Mutating a minibinder against a 4'-phosphopantetheinyl transferase

A tryptophan on a helix is the landmark of this site, a surface that mixes aromatic rings, charged side chains and polar loops. The target is a 4'-phosphopantetheinyl transferase superfamily protein from a Flavobacteriales bacterium, and its partner is a helical minibinder of 63 residues.

Target sequence: MGILKIIEENNCIISLWEINETLDVLMQLSANRKIPDFNNEKRKKEYLASRLLLKDIAPNTKITYNEYSAPKLENGEHISISHSKNLVAIIISKQKVGLDIEKISEKPSRLSSKFISDNTHQNLTKEKATLIWCVKEVIFKWNQKGNVDFKNDIKIKEFEIMGKGEISCNFKGEKIIVKYRKIDNQYLAYVCR

Starting binder: MFENLSDEELDDAREMLIMDAKQSGSPILYEIGDRVYEDEFDELSKEEKVKLLEEFQEWLKNR

Co-folded model of the target and the binder:
Amino acid sequence: MGILKIIEENNCIISLWEINETLDVLMQLSANRKIPDFNNEKRKKEYLASRLLLKDIAPNTKITYNEYSAPKLENGEHISISHSKNLVAIIISKQKVGLDIEKISEKPSRLSSKFISDNTHQNLTKEKATLIWCVKEVIFKWNQKGNVDFKNDIKIKEFEIMGKGEISCNFKGEKIIVKYRKIDNQYLAYVCR
Amino acid sequence: MFENLSDEELDDAREMLIMDAKQSGSPILYEIGDRVYEDEFDELSKEEKVKLLEEFQEWLKNR
């Protein structure tokens, strides 16, 4: 029921919702908020749950989108949103943020040549490839605009996977630390400065 | 070229085209972008997936 977890770190609030509700219940909790005309019920639920998370943290603002489809808050604070399986998460801060959740799967491994430079990481299992993809998505979202070459613009220092940790990255010459943790068979990663 | 792909390969192609779009300097303003997200894409028939990916690829060529 409702918020699964709240993580507070420095200047950031991260909130997660595990969707177990029916669409009707989420509509009721949302006071019948108008939903975009999605064909997919899961996407309708994710839309509502993300706004319920926002209402809990910052009830008097709303989400808009810039020309790159990056979410923003009307009150000038920063937000990033992600969903995977039945989880939805947001991160809010006065500083730029990025957040991503990815289920562990074979797809990042199959596509790794597209976003990972050859021979840069040891033991590139499906789990590690998934986390690397997740980290690069976080940095893309933190950047909030296009023109990002995932392979060449986002470089990740070698690391060993743990239940949670930090990954040192370089984005176009800027050092960025991405924090992560494993939740069930998924990774949650984020930038919080 | 997409018509010979399996469902898994079509999903992989979708993700690769999204990565190409993110490398683009242009904003994603074309309607097709919303339709290629995983949940929406997964509900399409194979014929619909192929047509959509061809449209997306053509959109990218004009960026």

The binder's first helix lies along the target's K107, R110, L111 and K114 and reaches that tryptophan, W133, while its third helix meets the target's N40, K42 and R43. All structures and outcomes here are computed predictions, untested by experiment. Mutations are always in the binder, and each mutant is built on the best design so far, the working design.

1. The first mutant combines K22R, P27A, E38D and E40L. Binder K22 forms a salt bridge with the target's E137, lies against F140 and F150, and pairs its backbone with N147 and V148. P27 rests on target Y68, E38 grazes K103 and K107, and E40 pairs with R43. Carrying these mutations, the binder is predicted to be far weaker than the start. R22 keeps the lysine's partners, A27 bonds to the Y68 backbone, D38 pairs with K107, and L40 lies against N40 and R43. These reasonable contacts do not explain the drop.

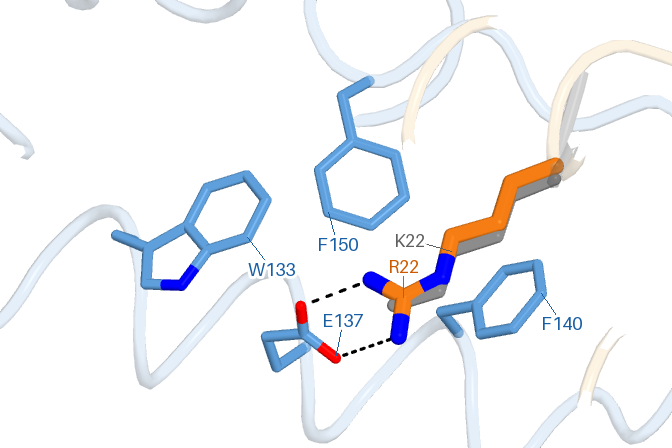
K22R beside target W133, E137, F140 and F150, with the old side chain gray, the new one orange and target residues blue. These views use one predicted model apiece and draw its polar contacts as dashes; the discussion ignores those that don't recur across predictions.

2. D20W, P27Y and D39N change the binder's salt bridge to target K114, its proline on Y68, and an aspartate that bonds to N40 and pairs with K42 near E46. Together they sharply weaken predicted binding. W20 finds no lasting partner, Y27 only brushes target S69, and N39 hardly reaches N40 and K42. Binder K22 also loses its backbone pairing, so the interface appears to shift well beyond the mutated sites.

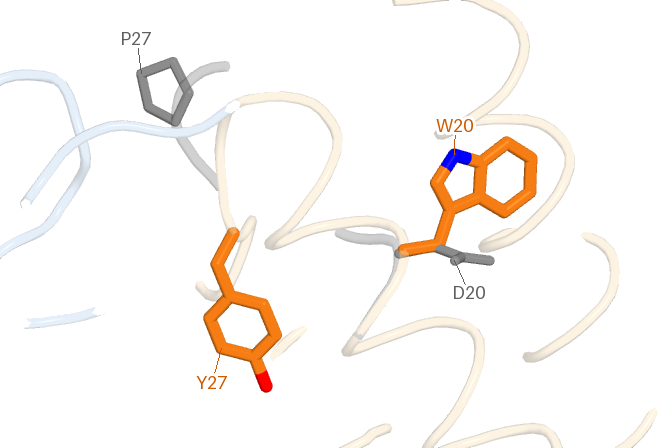
P27Y and D20W, with the old binder laid onto the new pose and no target residue near enough to draw.

3. E8A and D11Y replace the acids paired with target R110 and K107, while K22R and P27M alter the residues at E137 and Y68. This mutant likely ranks far below the working design. It cannot be placed reliably on the target, so there are no new contacts to interpret.

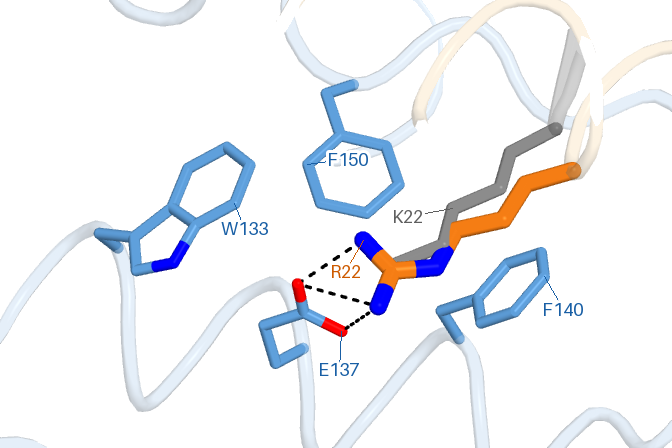
K22R with target W133, E137, F140 and F150.

4. I28K and E38Q change residues that skim the target, the first at S69 and the second at K103 and K107. The binder is expected to be about as strong as before, and the working design stays. K28 grazes target E67 and Q38 hydrogen-bonds to K107, apparently too peripheral a change to matter.

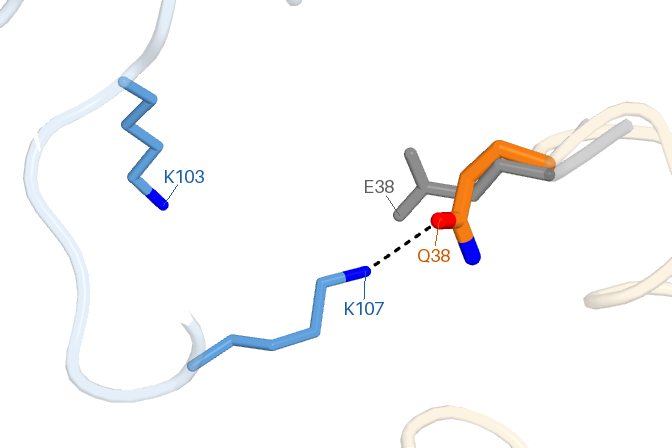
E38Q with target K103 and K107.

5. E15Y comes with I18V. Binder E15 pairs with target K107 and touches L111, though it sits near the like charge of E137; I18 has no steady partner. The pair greatly weakens modelled binding. Y15 lies against L111 and W133 and hydrogen-bonds to the tryptophan, while V18 stays out of contact. However, binder D20 loses its salt bridge and K22 its backbone pairing, suggesting that fitting the ring displaces the helix.

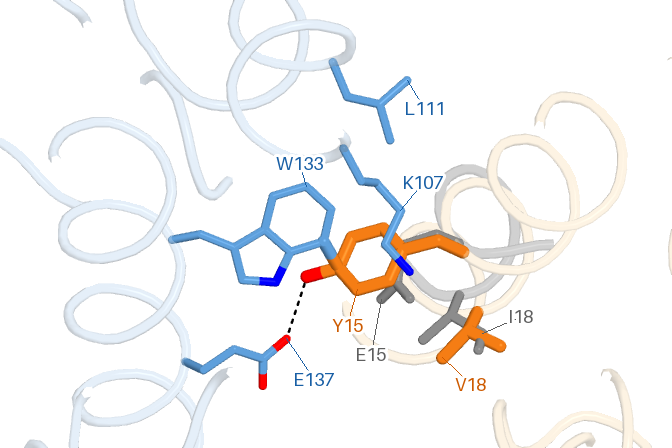
E15Y and I18V with target K107, L111, W133 and E137.

6. Next are M16I, Q23K and D39S. Binder M16 touches target L111, Q23 lies on V148 and D149, and D39 pairs with K42 close to the acidic E46. The mutant is predicted to rank above the working design and takes its place. I16 reaches both L111 and K114, K23 rests on D149, and S39 keeps the backbone hydrogen bond to N40. Relief of repulsion from E46 and broader packing may both help, despite the loss of binder D20's salt bridge to K114.

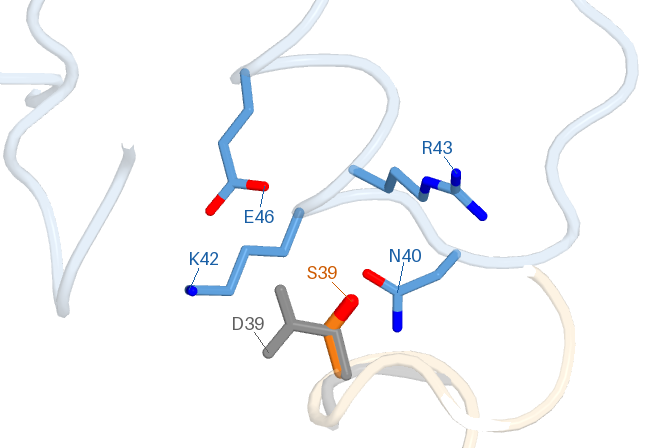
D39S with target N40, K42, R43 and E46.

7. M19L, K22L and K23R all fall in the first helix, where M19 now touches target K114 and W133, K22 pairs with E137, and K23 meets D149. Carrying them, the binder is computed to be much weaker. L19 settles against W133 and F150, and R23 gains a salt bridge to D149. L22 keeps the aromatic and backbone contacts but offers E137 no charge, a plausible cause of the loss.

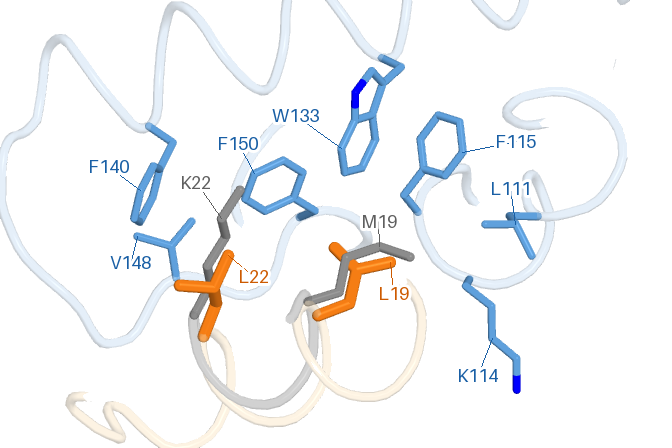
K22L and M19L with target L111, K114, F115, W133, F140, V148 and F150.

8. M19L now comes with E8I, Y37E and E40V. Binder M19 lies on target K114 and W133, E8 pairs with R110, Y37 leans on R43, and E40 pairs with R43 and touches N39. The set strengthens predicted binding and is carried forward. L19 again spans W133 and F150, V40 covers N40 and R43, E37 stays on R43, and I8 hardly reaches R110. Hydrophobic packing, with a new salt bridge from binder E38 to K107, may outweigh the ion pairs given up. L19 alone is therefore unlikely to explain the previous result.

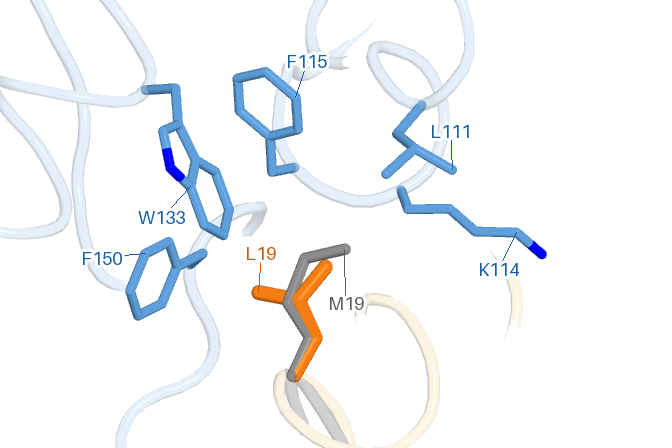
M19L with target L111, K114, F115, W133 and F150.

9. K23Q and E37Y restore starting residues. Binder K23 touches target D149 and bonds to the V148 backbone, while E37 lies on R43 near E46. With these reversions, the binder likely ranks below the working design. Q23 rests against V148 and D149 without the backbone bond, and Y37 adds hydrogen bonds to E46 and H83. Perhaps a positive charge near D149 is worth more than those additions, though the mutations are not separated.

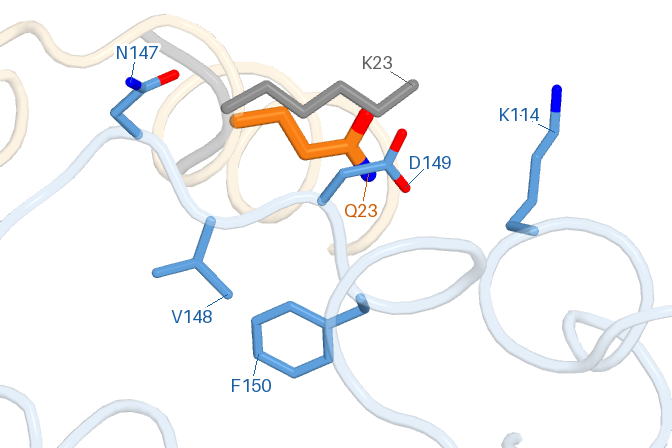
K23Q with target K114, N147, V148, D149 and F150.

10. R14Y, L19V and S39D replace an arginine near the like charge of target K107, the leucine on W133 and F150, and the serine bonded to N40. This binder is expected to be far weaker. Y14 has no stable contact, V19 reaches W133 but not F150, and D39 regains K42 along with the proximity to E46. Thinner aromatic packing and renewed repulsion are both likely costs.

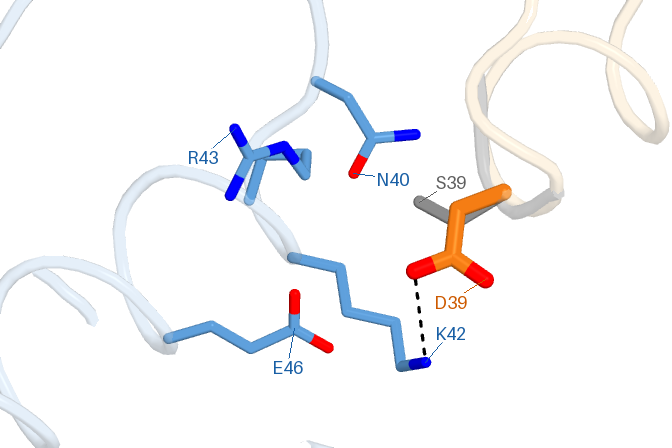
S39D with target N40, K42, R43 and E46.

11. K22Y and K23S replace the adjacent lysines facing target E137 and D149. They weaken binding in the model. Y22 hydrogen-bonds to E137 and keeps the aromatic and backbone contacts, while S23 holds the V148 backbone but leaves D149. Neutral polar groups seem an incomplete substitute for positive charge beside these acids.

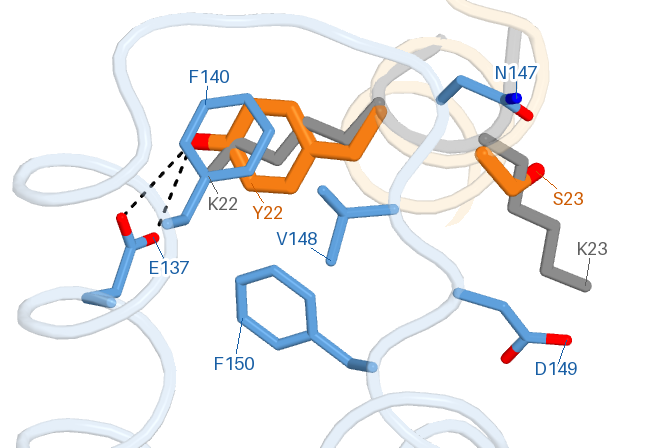
K22Y and K23S with target E137, F140, N147, V148, D149 and F150.

12. L19Y, P27L and E43Q alter the leucine on target W133 and F150, the proline on E67 and Y68, and a glutamate bonded to N40. The predicted rank is far below the working design. L27 keeps Y68 and Q43 keeps N40, but Y19 leaves W133 and hydrogen-bonds to D149 and the K114 backbone. Its hydroxyl may draw the ring away from the tryptophan, although losing the proline could also count.

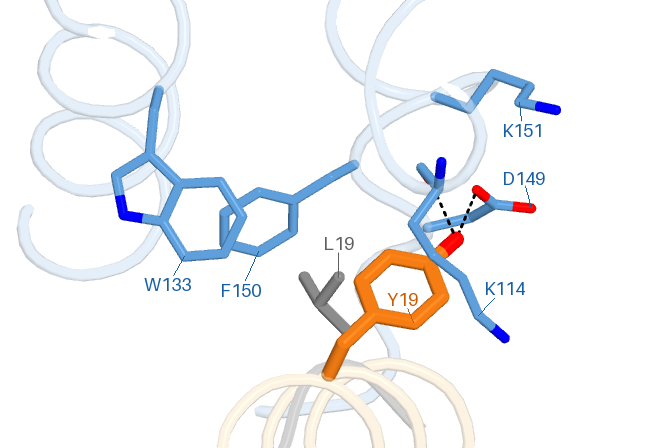
L19Y with target K114, W133, D149, F150 and K151.

13. This mutant has I16Y, K22R, I28L and E38P. Binder I16 lies on target L111 and K114, K22 pairs with E137, I28 has no steady contact, and E38 pairs with K107. The result is a weaker predicted binder. Y16 and R22 retain their predecessors' partners and L28 remains free, while P38 gives up the salt bridge. That loss may contribute, as may a poorer fit of the larger side chains.

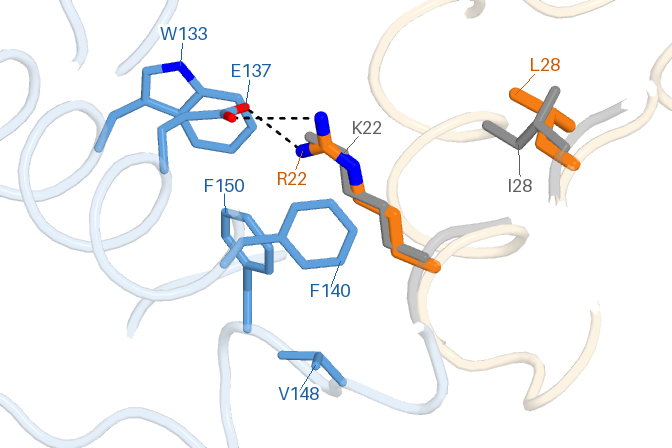
K22R and I28L with target W133, E137, F140, V148 and F150.

14. L19T, K22L and P27T change the binder's contacts with target W133 and F150, with E137, and with E67 and Y68, respectively. They severely weaken computed binding. No dependable pose emerges, so one can only suspect that removing hydrophobic bulk and charge together undermines the first helix's hold.

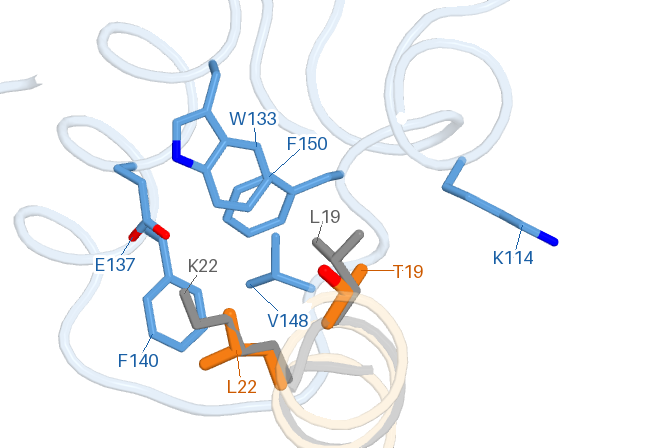
K22L and L19T, laid onto the earlier design's pose, with target K114, W133, E137, F140, V148 and F150.

15. Y30K and I32F sit in the second helix, where neither old residue steadily touches the target. The mutant likely ranks above the working design, and both mutations are kept. K30 hydrogen-bonds to the backbone of target E67, while F32 makes no lasting target contact. Binder L29 now meets S69 and D34 bonds to the N39 backbone, so this part of the binder may seat better as a whole.

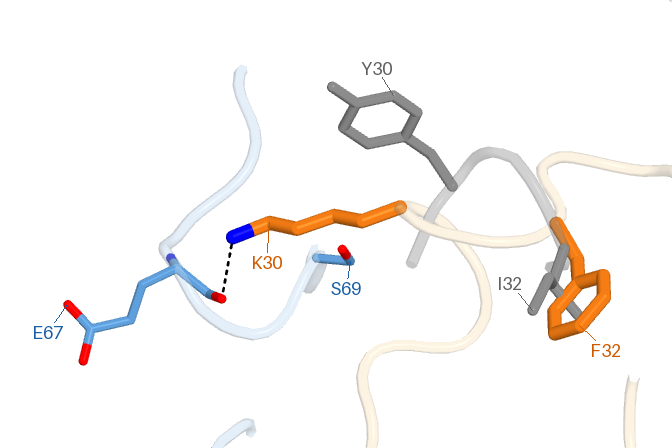
Y30K and I32F with target E67 and S69.

16. I16V, L19F and S24M replace the isoleucine on target L111 and K114, the leucine on W133 and F150, and a serine grazing N147. Predicted binding is about the same, so the working design stands. F19 keeps W133 and F150 and adds K114 and F115, whereas V16 nearly loses its partners and M24 still only skims N147. A gain at 19 could be offsetting a loss at 16.

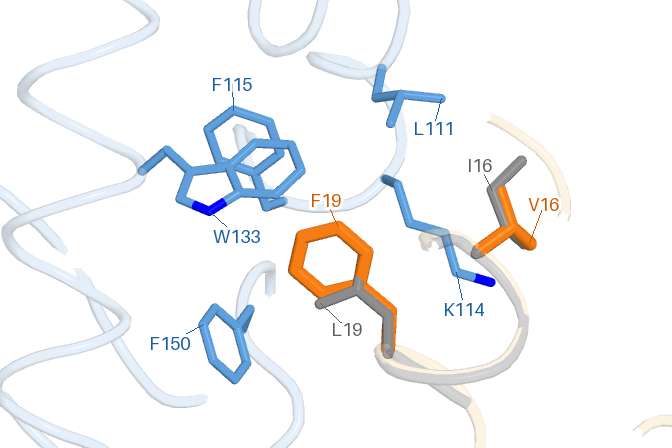
L19F and I16V with target L111, K114, F115, W133 and F150.

17. K22E, D34P and S39E change the lysine paired with target E137, a loop aspartate on F38 and N39, and the serine on N40 and K42. They greatly weaken predicted binding. E22 keeps the aromatic and backbone contacts without the salt bridge, P34 lets go of the target, and E39 pairs with K42 but approaches E46. Poorly matched charges and the lost loop contacts could all contribute.

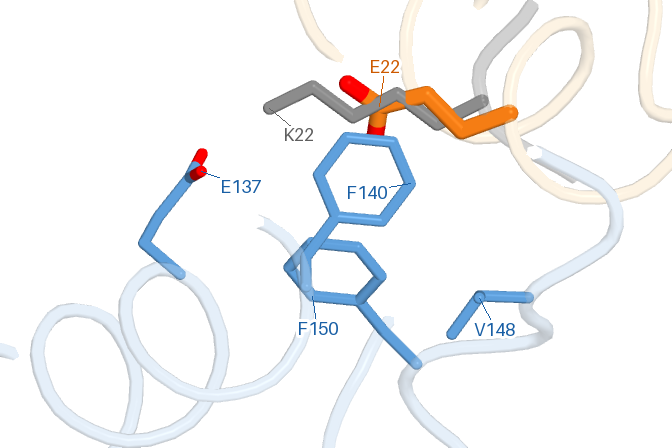
K22E with target E137, F140, V148 and F150.

The best design is mutant 15, which is predicted to bind far better than the start and has a confidently modelled interface. It carries E8I, M16I, M19L, Q23K, Y30K, I32F, Y37E, D39S and E40V.

Final binder: MFENLSDIELDDAREILILDAKKSGSPILKEFGDRVEESVFDELSKEEKVKLLEEFQEWLKNR

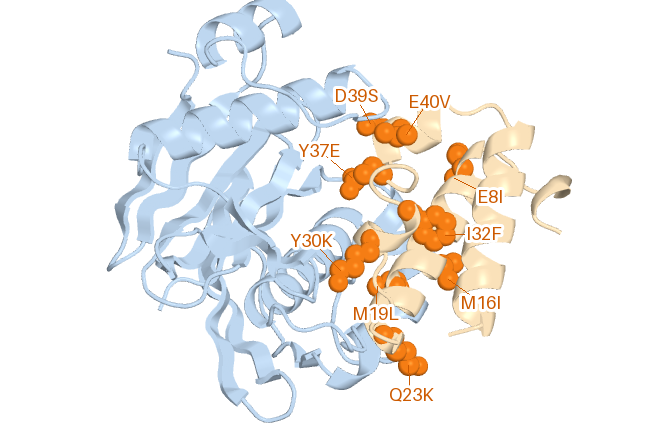
The final complex, with the target pale blue, the binder pale orange and side chains that differ from the start as orange spheres.

Because mutations always come in groups, preferences at single positions are inferences. On the binder's first helix, the predictions favor lysine at 22, whose aliphatic stem can lie on target F140 and F150 while its charge meets E137. They favor a sizeable nonpolar residue at 19 spanning W133 and F150 (leucine, with phenylalanine tolerated), isoleucine at 16 against L111 and K114, and lysine at 23 beside D149. Acids at binder positions 11, 12, 15 and 38 complement target K107 and R110.

Across the rest of the interface, they favor lysine at 30 reaching the target's E67 backbone, aspartate at 34 on N39, serine at 39 and a hydrogen-bonding residue at 43 on N40, and valine at 40 against R43. They argue against an acid at 39 near target E46, a small or hydroxyl-bearing residue at 19, and replacing binder P27 or K22, even with arginine for the lysine. Added contacts alone do not earn a better prediction, particularly when the first helix gives up its existing ones.